Our target is a Methanomicrobiales redox protein, a regulator of disulfide bond formation: MRGADETIPDFSDLTCTNLMIRLKMLLKKAPDGTPVVCYVRRDQKDTVETPFSRSGYEVKVHKADTNRYRVSLTKCEEEPDL

We start from this antibody Fv, with its heavy chain (HC) and light chain (LC) each numbered sequentially: VH: QVQLVQSGAEVKKPGSSVKVSCKASGGSIRSLAISWVRQAPGQGLEWMGWILSILRVDNYAQKFQGRVIITADESSNTAYMELNSLKSEDTAVYYCAKIRTTQIIFGVVSDWLGMDIWGQGTMVTVSS VL: DIVLTQTPLSLPVSLGDQASISCRSSQSLLGSKGNTYLHWYLQKPGQSPKLLIYKVSNRFSGVPDRFSGSGSGTDFTLKISRVEAEDLGVYFCSQNFGGTRYTFGAGTKLELK

In silico complex, binder last:
Amino acid sequence: MRGADETIPDFSDLTCTNLMIRLKMLLKKAPDGTPVVCYVRRDQKDTVETPFSRSGYEVKVHKADTNRYRVSLTKCEEEPDL
Amino acid sequence: QVQLVQSGAEVKKPGSSVKVSCKASGGSIRSLAISWVRQAPGQGLEWMGWILSILRVDNYAQKFQGRVIITADESSNTAYMELNSLKSEDTAVYYCAKIRTTQIIFGVVSDWLGMDIWGQGTMVTVSS
Amino acid sequence: DIVLTQTPLSLPVSLGDQASISCRSSQSLLGSKGNTYLHWYLQKPGQSPKLLIYKVSNRFSGVPDRFSGSGSGTDFTLKISRVEAEDLGVYFCSQNFGGTRYTFGAGTKLELK
């Protein structure tokens, strides 16, 4: 049963440029507030995390295996109050 | 047709924890977005969080962040909600509910809509 | 969090009356792609909530056409054209801007005079 591998795209073999293109294409399709999920390499995670965090996304990063991280991007609706 | 059946009522002491189960039938829990909502006696509905196992994502209401853990076990087709450090104001009926989604494969979940299928509820009473 | 304010909190009716329940949001629920994620539920006594209306005006499967939803931006209304006995209970509005976070209104109890 390998449904998770088929459902979550693995971008760990892409260049940083191609990764950003693919993510932007997925994000364009996703409604606001809908998580978009993919696998990336260790050296790609900061390339994703920093710019999307600045652009109003909640970014979650989890180590998946030795060389891959699972990244989740969700457009935030509002800042929480203190 | 998906159905959600929850574990039975529990009586707990303050400071303890409760873990409520929500077993799915008619569909795989892996592909269902399962939400937890509670209702204190005579009060309204309060969303606690959701999990979607196929994408390995979850989200929690800020009020419950750090106190609630929502999980799913694909082998038993069951979701769980564990609430820690119980207080008397946590006395409530706890519901699991399926969020209706128009799912899209490859890392994208499309529209998240209303909660279309609800479990029967689990009464949790916190008293000394 | 987005706060939903329902009015009235209690709505006494006679069977056959028209009923109207208001839900006001603390901010616009109009998404950047034109969607509005505002839903209505009915909870009958002793039962779990049931979905009635999703995305403002779409009746869920099996919901009679005497139920209608309307509104935009911050102001939303649920109407029941002719109240029947099975319509009694507590009505909740709810929002989830794109599936991230859900909130509920406090509820409106529809009850016999």

Every structure and binding effect here is computed, and none is measured.

## Round 1

As long as HC I54->V/LC F97->M/LC T100->I is included, the binder is predicted to track the starting design closely. These swaps alter hydrophobic side chains in CDR-H2 and CDR-L3 and remove a hydroxyl. Neither version settles into a reliable pose, so we have no contacts to interpret. The start remains the parent sequence.

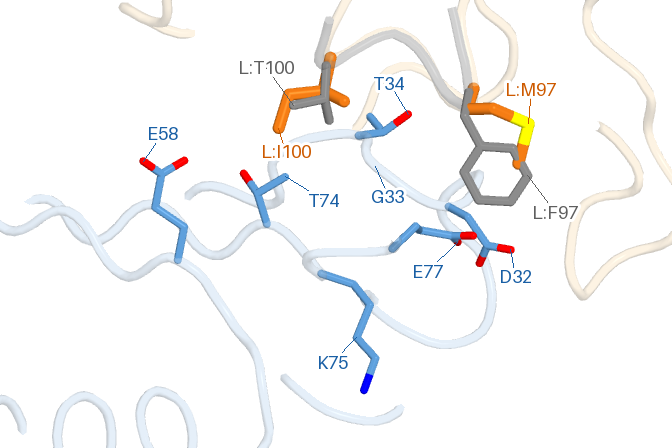
LC T100->I and LC F97->M near target D32, G33, T34 and E77, with old side chains gray, new ones orange and target residues blue. Throughout, dashed lines are the polar contacts of just the one model drawn; the text follows the consensus of the predictions, so the two can differ.

## Round 2

Under HC R56->D/LC G98->S/LC T100->Y, predicted binding is worse. A charge reverses in CDR-H2, and CDR-L3 gains bulk. Still without a trustworthy pose, we can't say which matters, and we keep none of them.

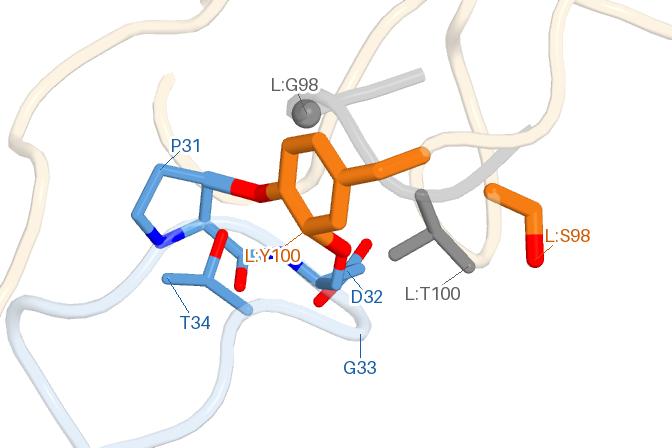
LC T100->Y and LC G98->S near target P31 through T34, with the old binder laid onto the new pose.

## Round 3

Predicted binding after HC T101->R: improved. We now have a pose we can read, with this CDR-H3 arginine forming a salt bridge to target E6. Threonine is short and neutral, so the added reach and positive charge plausibly give the loop an anchor. This becomes the parent sequence.

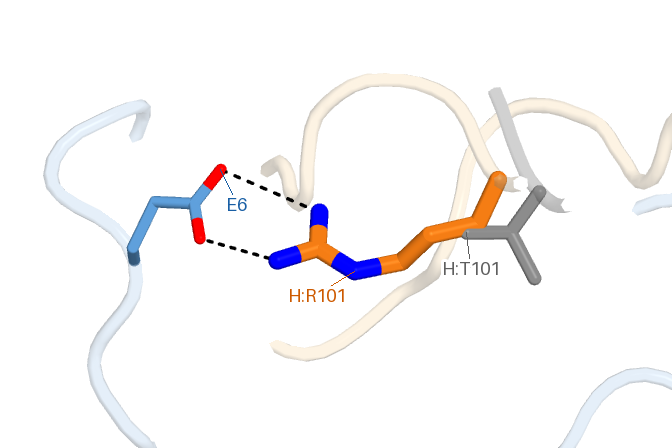
HC T101->R with target E6.

## Round 4

With HC S31->Y, modelled binding weakens sharply. The CDR-H1 serine has no lasting contact with the target, yet with tyrosine the whole pose becomes uncertain again. The contacts don't tell us why. We stay with serine.

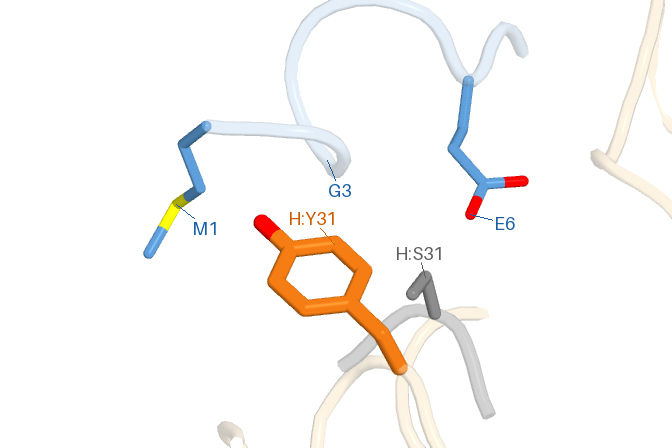
HC S31->Y near target M1, G3 and E6.

## Round 5

As long as LC G31->R is included, we expect the binder to outbind the parent sequence. Glycine in CDR-L1 only grazes target D32, whereas arginine rests against it, bringing positive charge near an acidic loop. CDR-L3 also engages: LC F97 settles on target G33, and LC G98 makes a backbone-to-backbone hydrogen bond with target D32. The benefit may come from seating both loops, and we carry the swap forward.

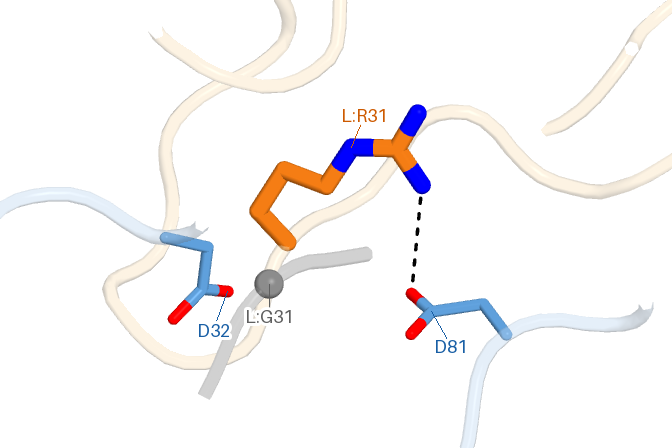
LC G31->R with target D32 and D81.

## Round 6

Under HC S31->Y/LC G99->A, computed binding is worse. Locally, alanine looks helpful: it sits against target G33 and T34, which glycine only skims, and its backbone bonds to that of target D32. But the tyrosine merely brushes target E6, and HC R56 loses its contact with target I8. Round 4 makes tyrosine the likelier culprit, though both swaps are dropped.

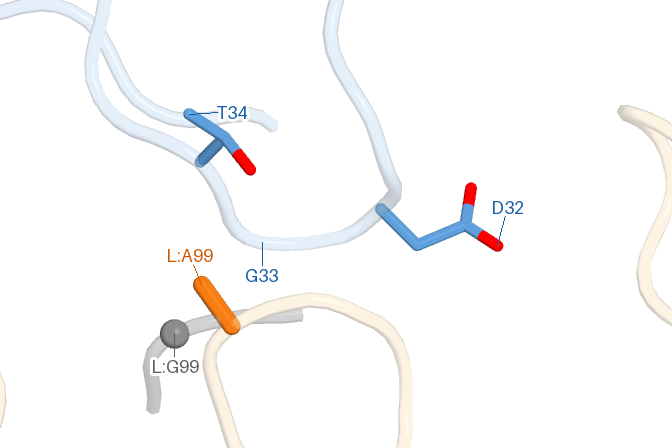
LC G99->A with target D32, G33 and T34.

## Round 7

Predicted binding after HC I54->A/LC S32->R/LC G99->A: improved. In CDR-L1, serine hydrogen-bonds to target D32. Arginine makes a salt bridge there and also reaches the backbone of target L27, K28 and A30. That suits a helix end, where exposed carbonyls welcome a positive hydrogen-bond donor.

Meanwhile, LC A99 pairs its backbone with target G33. In CDR-H2, alanine gives up isoleucine's snug contact with target E6, only grazing E6 and I8. HC R30 gains a bond to the target E6 backbone, HC L55 meets target V37, and HC F106 meets target P9. We can't divide the credit, and all three swaps enter the parent sequence.

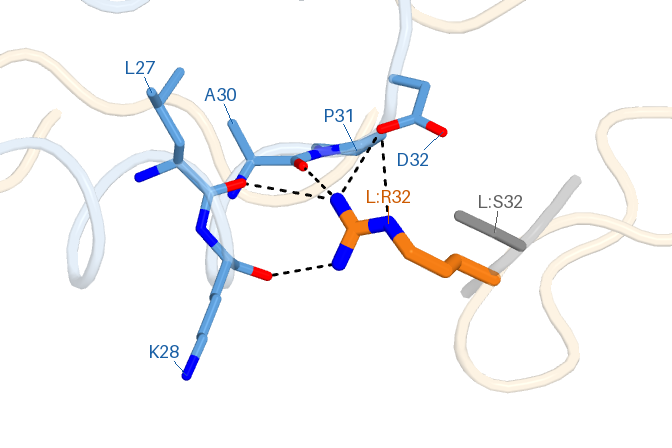
LC S32->R with target L27, K28, A30, P31 and D32.

## Round 8

With HC S31->Y/HC F106->P, predicted binding improves. Notice how much CDR-H3 gives up: phenylalanine lies against target M1, R2, G3, P9 and L26, while proline hardly reaches target A4. But the pose shifts, and the tyrosine now rests on target D5, where serine offered nothing steady.

HC L55 moves from target V37 to E6, and HC I104 and I105 settle on target P31 and K29, although HC R30 and I104 lose hydrogen bonds to target E6. Perhaps proline reshapes the loop so that a previously costly tyrosine fits. We keep the pair.

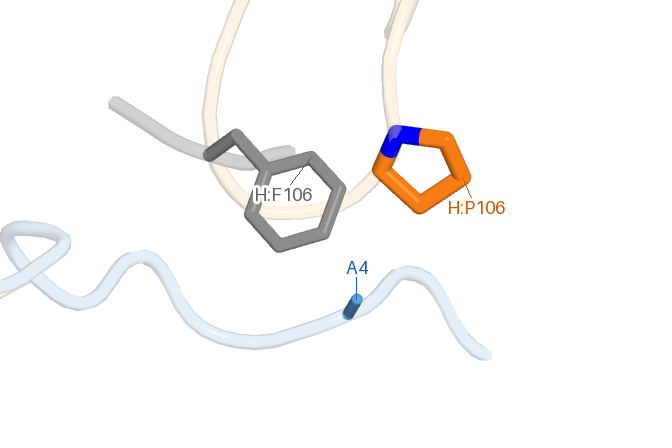
HC F106->P near target A4, with the old binder laid onto the new pose.

## Round 9

As long as LC L30->Q is included, the binder is expected to stay level with the parent sequence. Neither side chain holds on to the target from this CDR-L1 position, which may be why polarity matters little. HC D58 loses its backbone hydrogen bond to target K60 at no evident cost. Leucine stays.

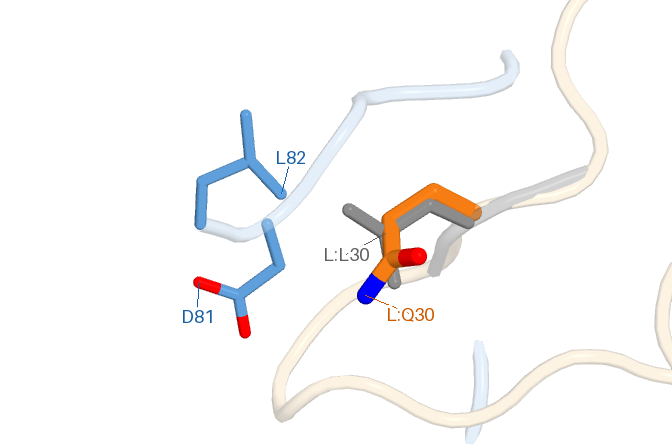
LC L30->Q near target D81 and L82.

## Round 10

Under HC R101->Q/LC R101->K, modelled binding is far worse. In CDR-L3, lysine preserves arginine's hydrogen bond to the target C76 backbone. In CDR-H3, neutral glutamine loses the salt bridge to target E6, and HC Y31, L55 and Q103 lose contacts along target A4 to E6. New contacts, including a salt bridge from HC R30 to target D5, don't compensate. We suspect the HC swap, and keep neither.

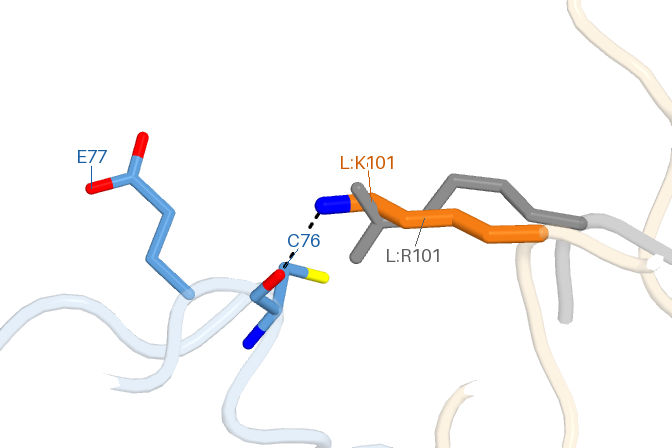
LC R101->K with target C76 and E77.

## Round 11

Computed binding after HC A54->M/HC R101->Y/HC P106->F: greatly reduced. Methionine and phenylalanine replace glancing contacts with firmer ones on target T7, but tyrosine finds no stable partner. The pose shifts, bringing HC W50 onto target P35 while the hold on target A4 to E6 loosens. The missing salt bridge is again a likely cause, and the parent sequence stands.

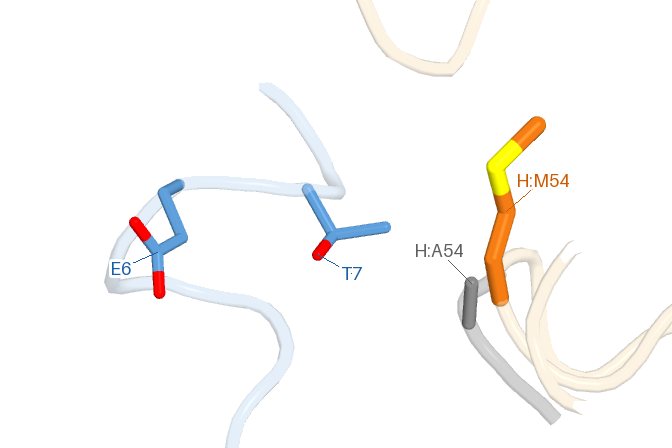
HC A54->M with target E6 and T7.

## Round 12

With HC R101->F, predicted binding weakens drastically. Here we see that position on its own. Phenylalanine has bulk but no charge to pair with target E6, and it makes no lasting contact. The pose moves, HC V108 finds target A30 and V36, and the same contacts from HC Y31, L55 and Q103 disappear. Arginine seems to hold this whole patch in register, so it stays.

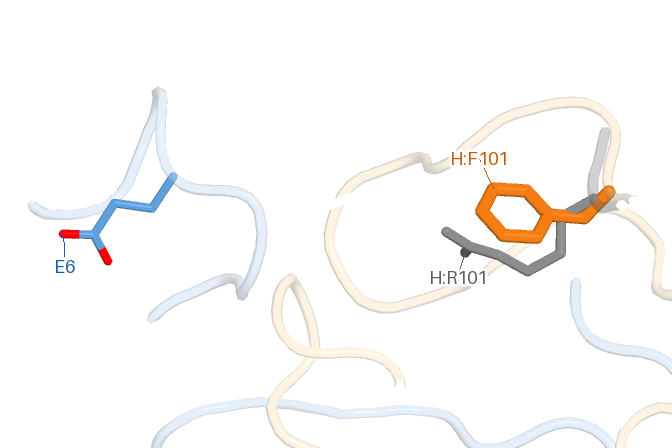
HC R101->F with target E6.

## Round 13

As long as LC R31->Y is included, we expect binding much like that of the parent sequence. By now this arginine forms a salt bridge with target E78. Tyrosine loses it and finds no replacement, and the HC D58 backbone bond to target K60 also goes. Apparently salt bridges differ greatly in value. We leave the arginine in place.

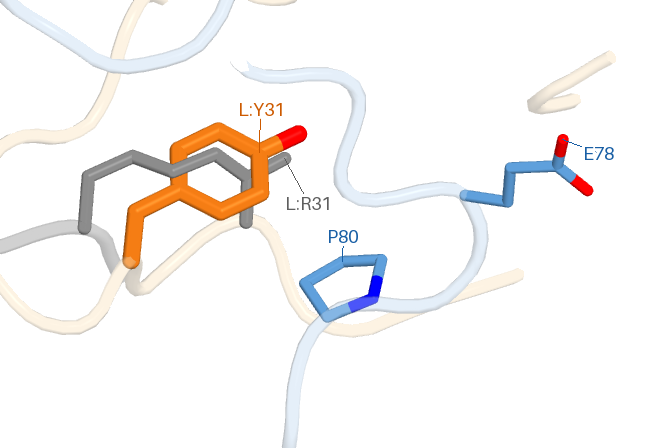
LC R31->Y near target E78 and P80.

## Round 14

Under HC Q103->F/HC V109->W/LC L30->N, predicted binding is worse. In CDR-H3, tryptophan extends valine's contact with target A30 to L26 and K29, but HC I105 loses its place on K29. Phenylalanine lies against target G3 and E6, yet cannot supply glutamine's hydrogen bond to the target A4 backbone. Asparagine just skims target E78. Crowding or the lost bond may outweigh the added surface, and none is kept.

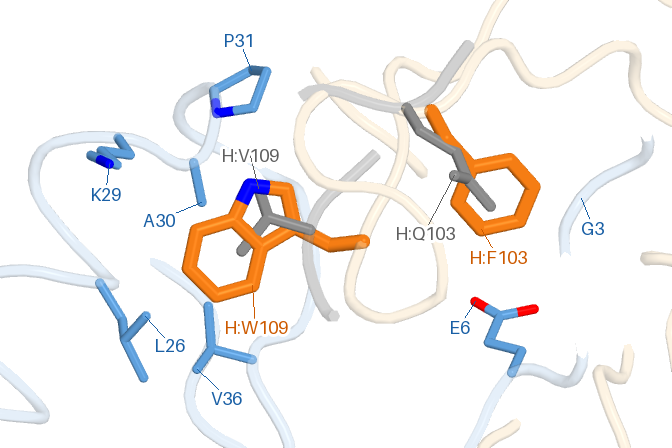
HC V109->W and HC Q103->F with target G3, E6, L26, K29 and A30.

## Round 15

Modelled binding after HC Y31->K/HC R101->Y: much reduced. Neither new residue engages the target steadily, so the ring contact with target D5 and the bridge to target E6 both vanish. The pose shifts, and HC I104 leaves target P31. A positive charge added in CDR-H1 does not seem to replace the one removed from CDR-H3. We discard both swaps.

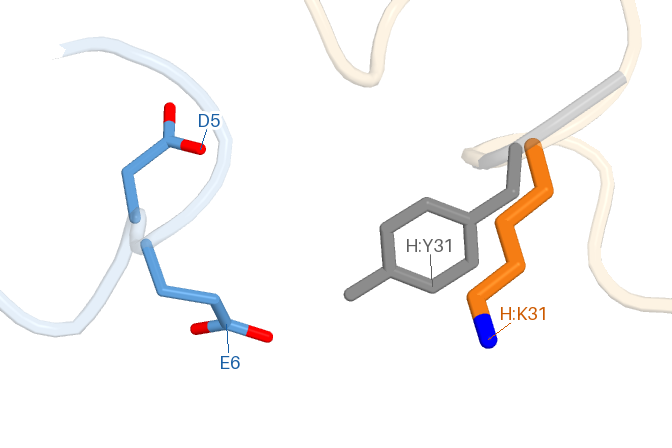
HC Y31->K near target D5 and E6.

## Round 16

With LC F97->Y/LC T100->R, predicted binding holds steady. Arginine firms up threonine's faint contacts with target G33 and T74 and adds a salt bridge to target E58. Tyrosine keeps phenylalanine's contacts with target D32 and G33 but gives up C76 through E78, and the HC D58 backbone bond is lost. Gains and losses may cancel, and the parent sequence is unchanged.

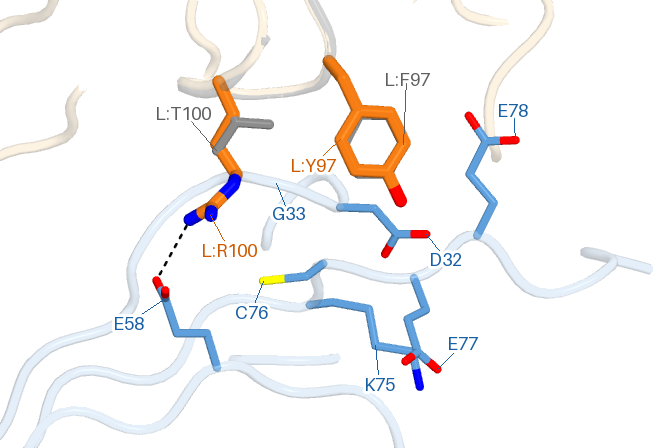
LC F97->Y and LC T100->R with target D32, G33, E58 and K75 through E78.

## What this target wants

The best design comes from round 8 and is predicted to bind far better than the start, with a confidently modelled interface. It carries HC S31->Y/HC I54->A/HC T101->R/HC F106->P/LC G31->R/LC S32->R/LC G99->A.

Here is its sequence: VH: QVQLVQSGAEVKKPGSSVKVSCKASGGSIRYLAISWVRQAPGQGLEWMGWILSALRVDNYAQKFQGRVIITADESSNTAYMELNSLKSEDTAVYYCAKIRRTQIIPGVVSDWLGMDIWGQGTMVTVSS VL: DIVLTQTPLSLPVSLGDQASISCRSSQSLLRRKGNTYLHWYLQKPGQSPKLLIYKVSNRFSGVPDRFSGSGSGTDFTLKISRVEAEDLGVYFCSQNFGATRYTFGAGTKLELK

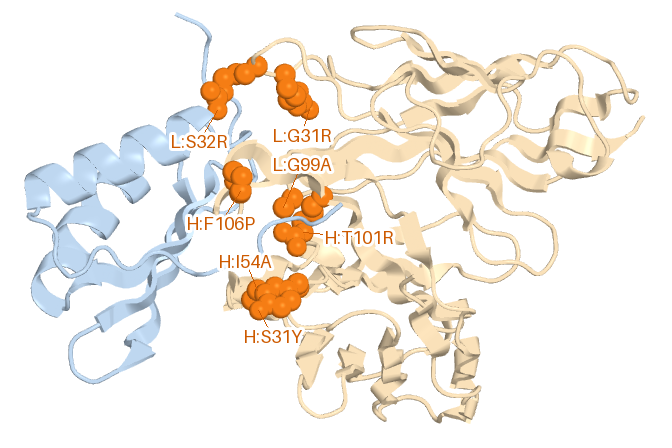
The final complex, with the target pale blue, the binder pale orange and side chains that differ from the start as orange spheres.

Above all, the predictions favor arginine at HC 101, paired with target E6. Every design that replaces it fares far worse. Around it, they favor a hydrogen-bonding glutamine at HC 103 and a hydrophobic CDR-H3 surface, with HC I104, I105, V108, V109 and W112 covering target P9 and parts of the stretch from L26 to P35. Tyrosine at HC 31 is favored only in context, arriving with proline at HC 106.

On the light chain, the predictions favor a grip on target D32 and G33: arginine at LC 32, an aromatic ring at LC 97, and small residues at LC 98 and 99 whose backbones bond to the target's. Arginine beats glycine at LC 31, though tyrosine later does about as well, and LC 30 and 100 look fairly tolerant.

What they discourage is trading the charge at HC 101, and possibly the hydrogen bond at HC 103, for aromatic bulk, even when that trade creates new contacts elsewhere.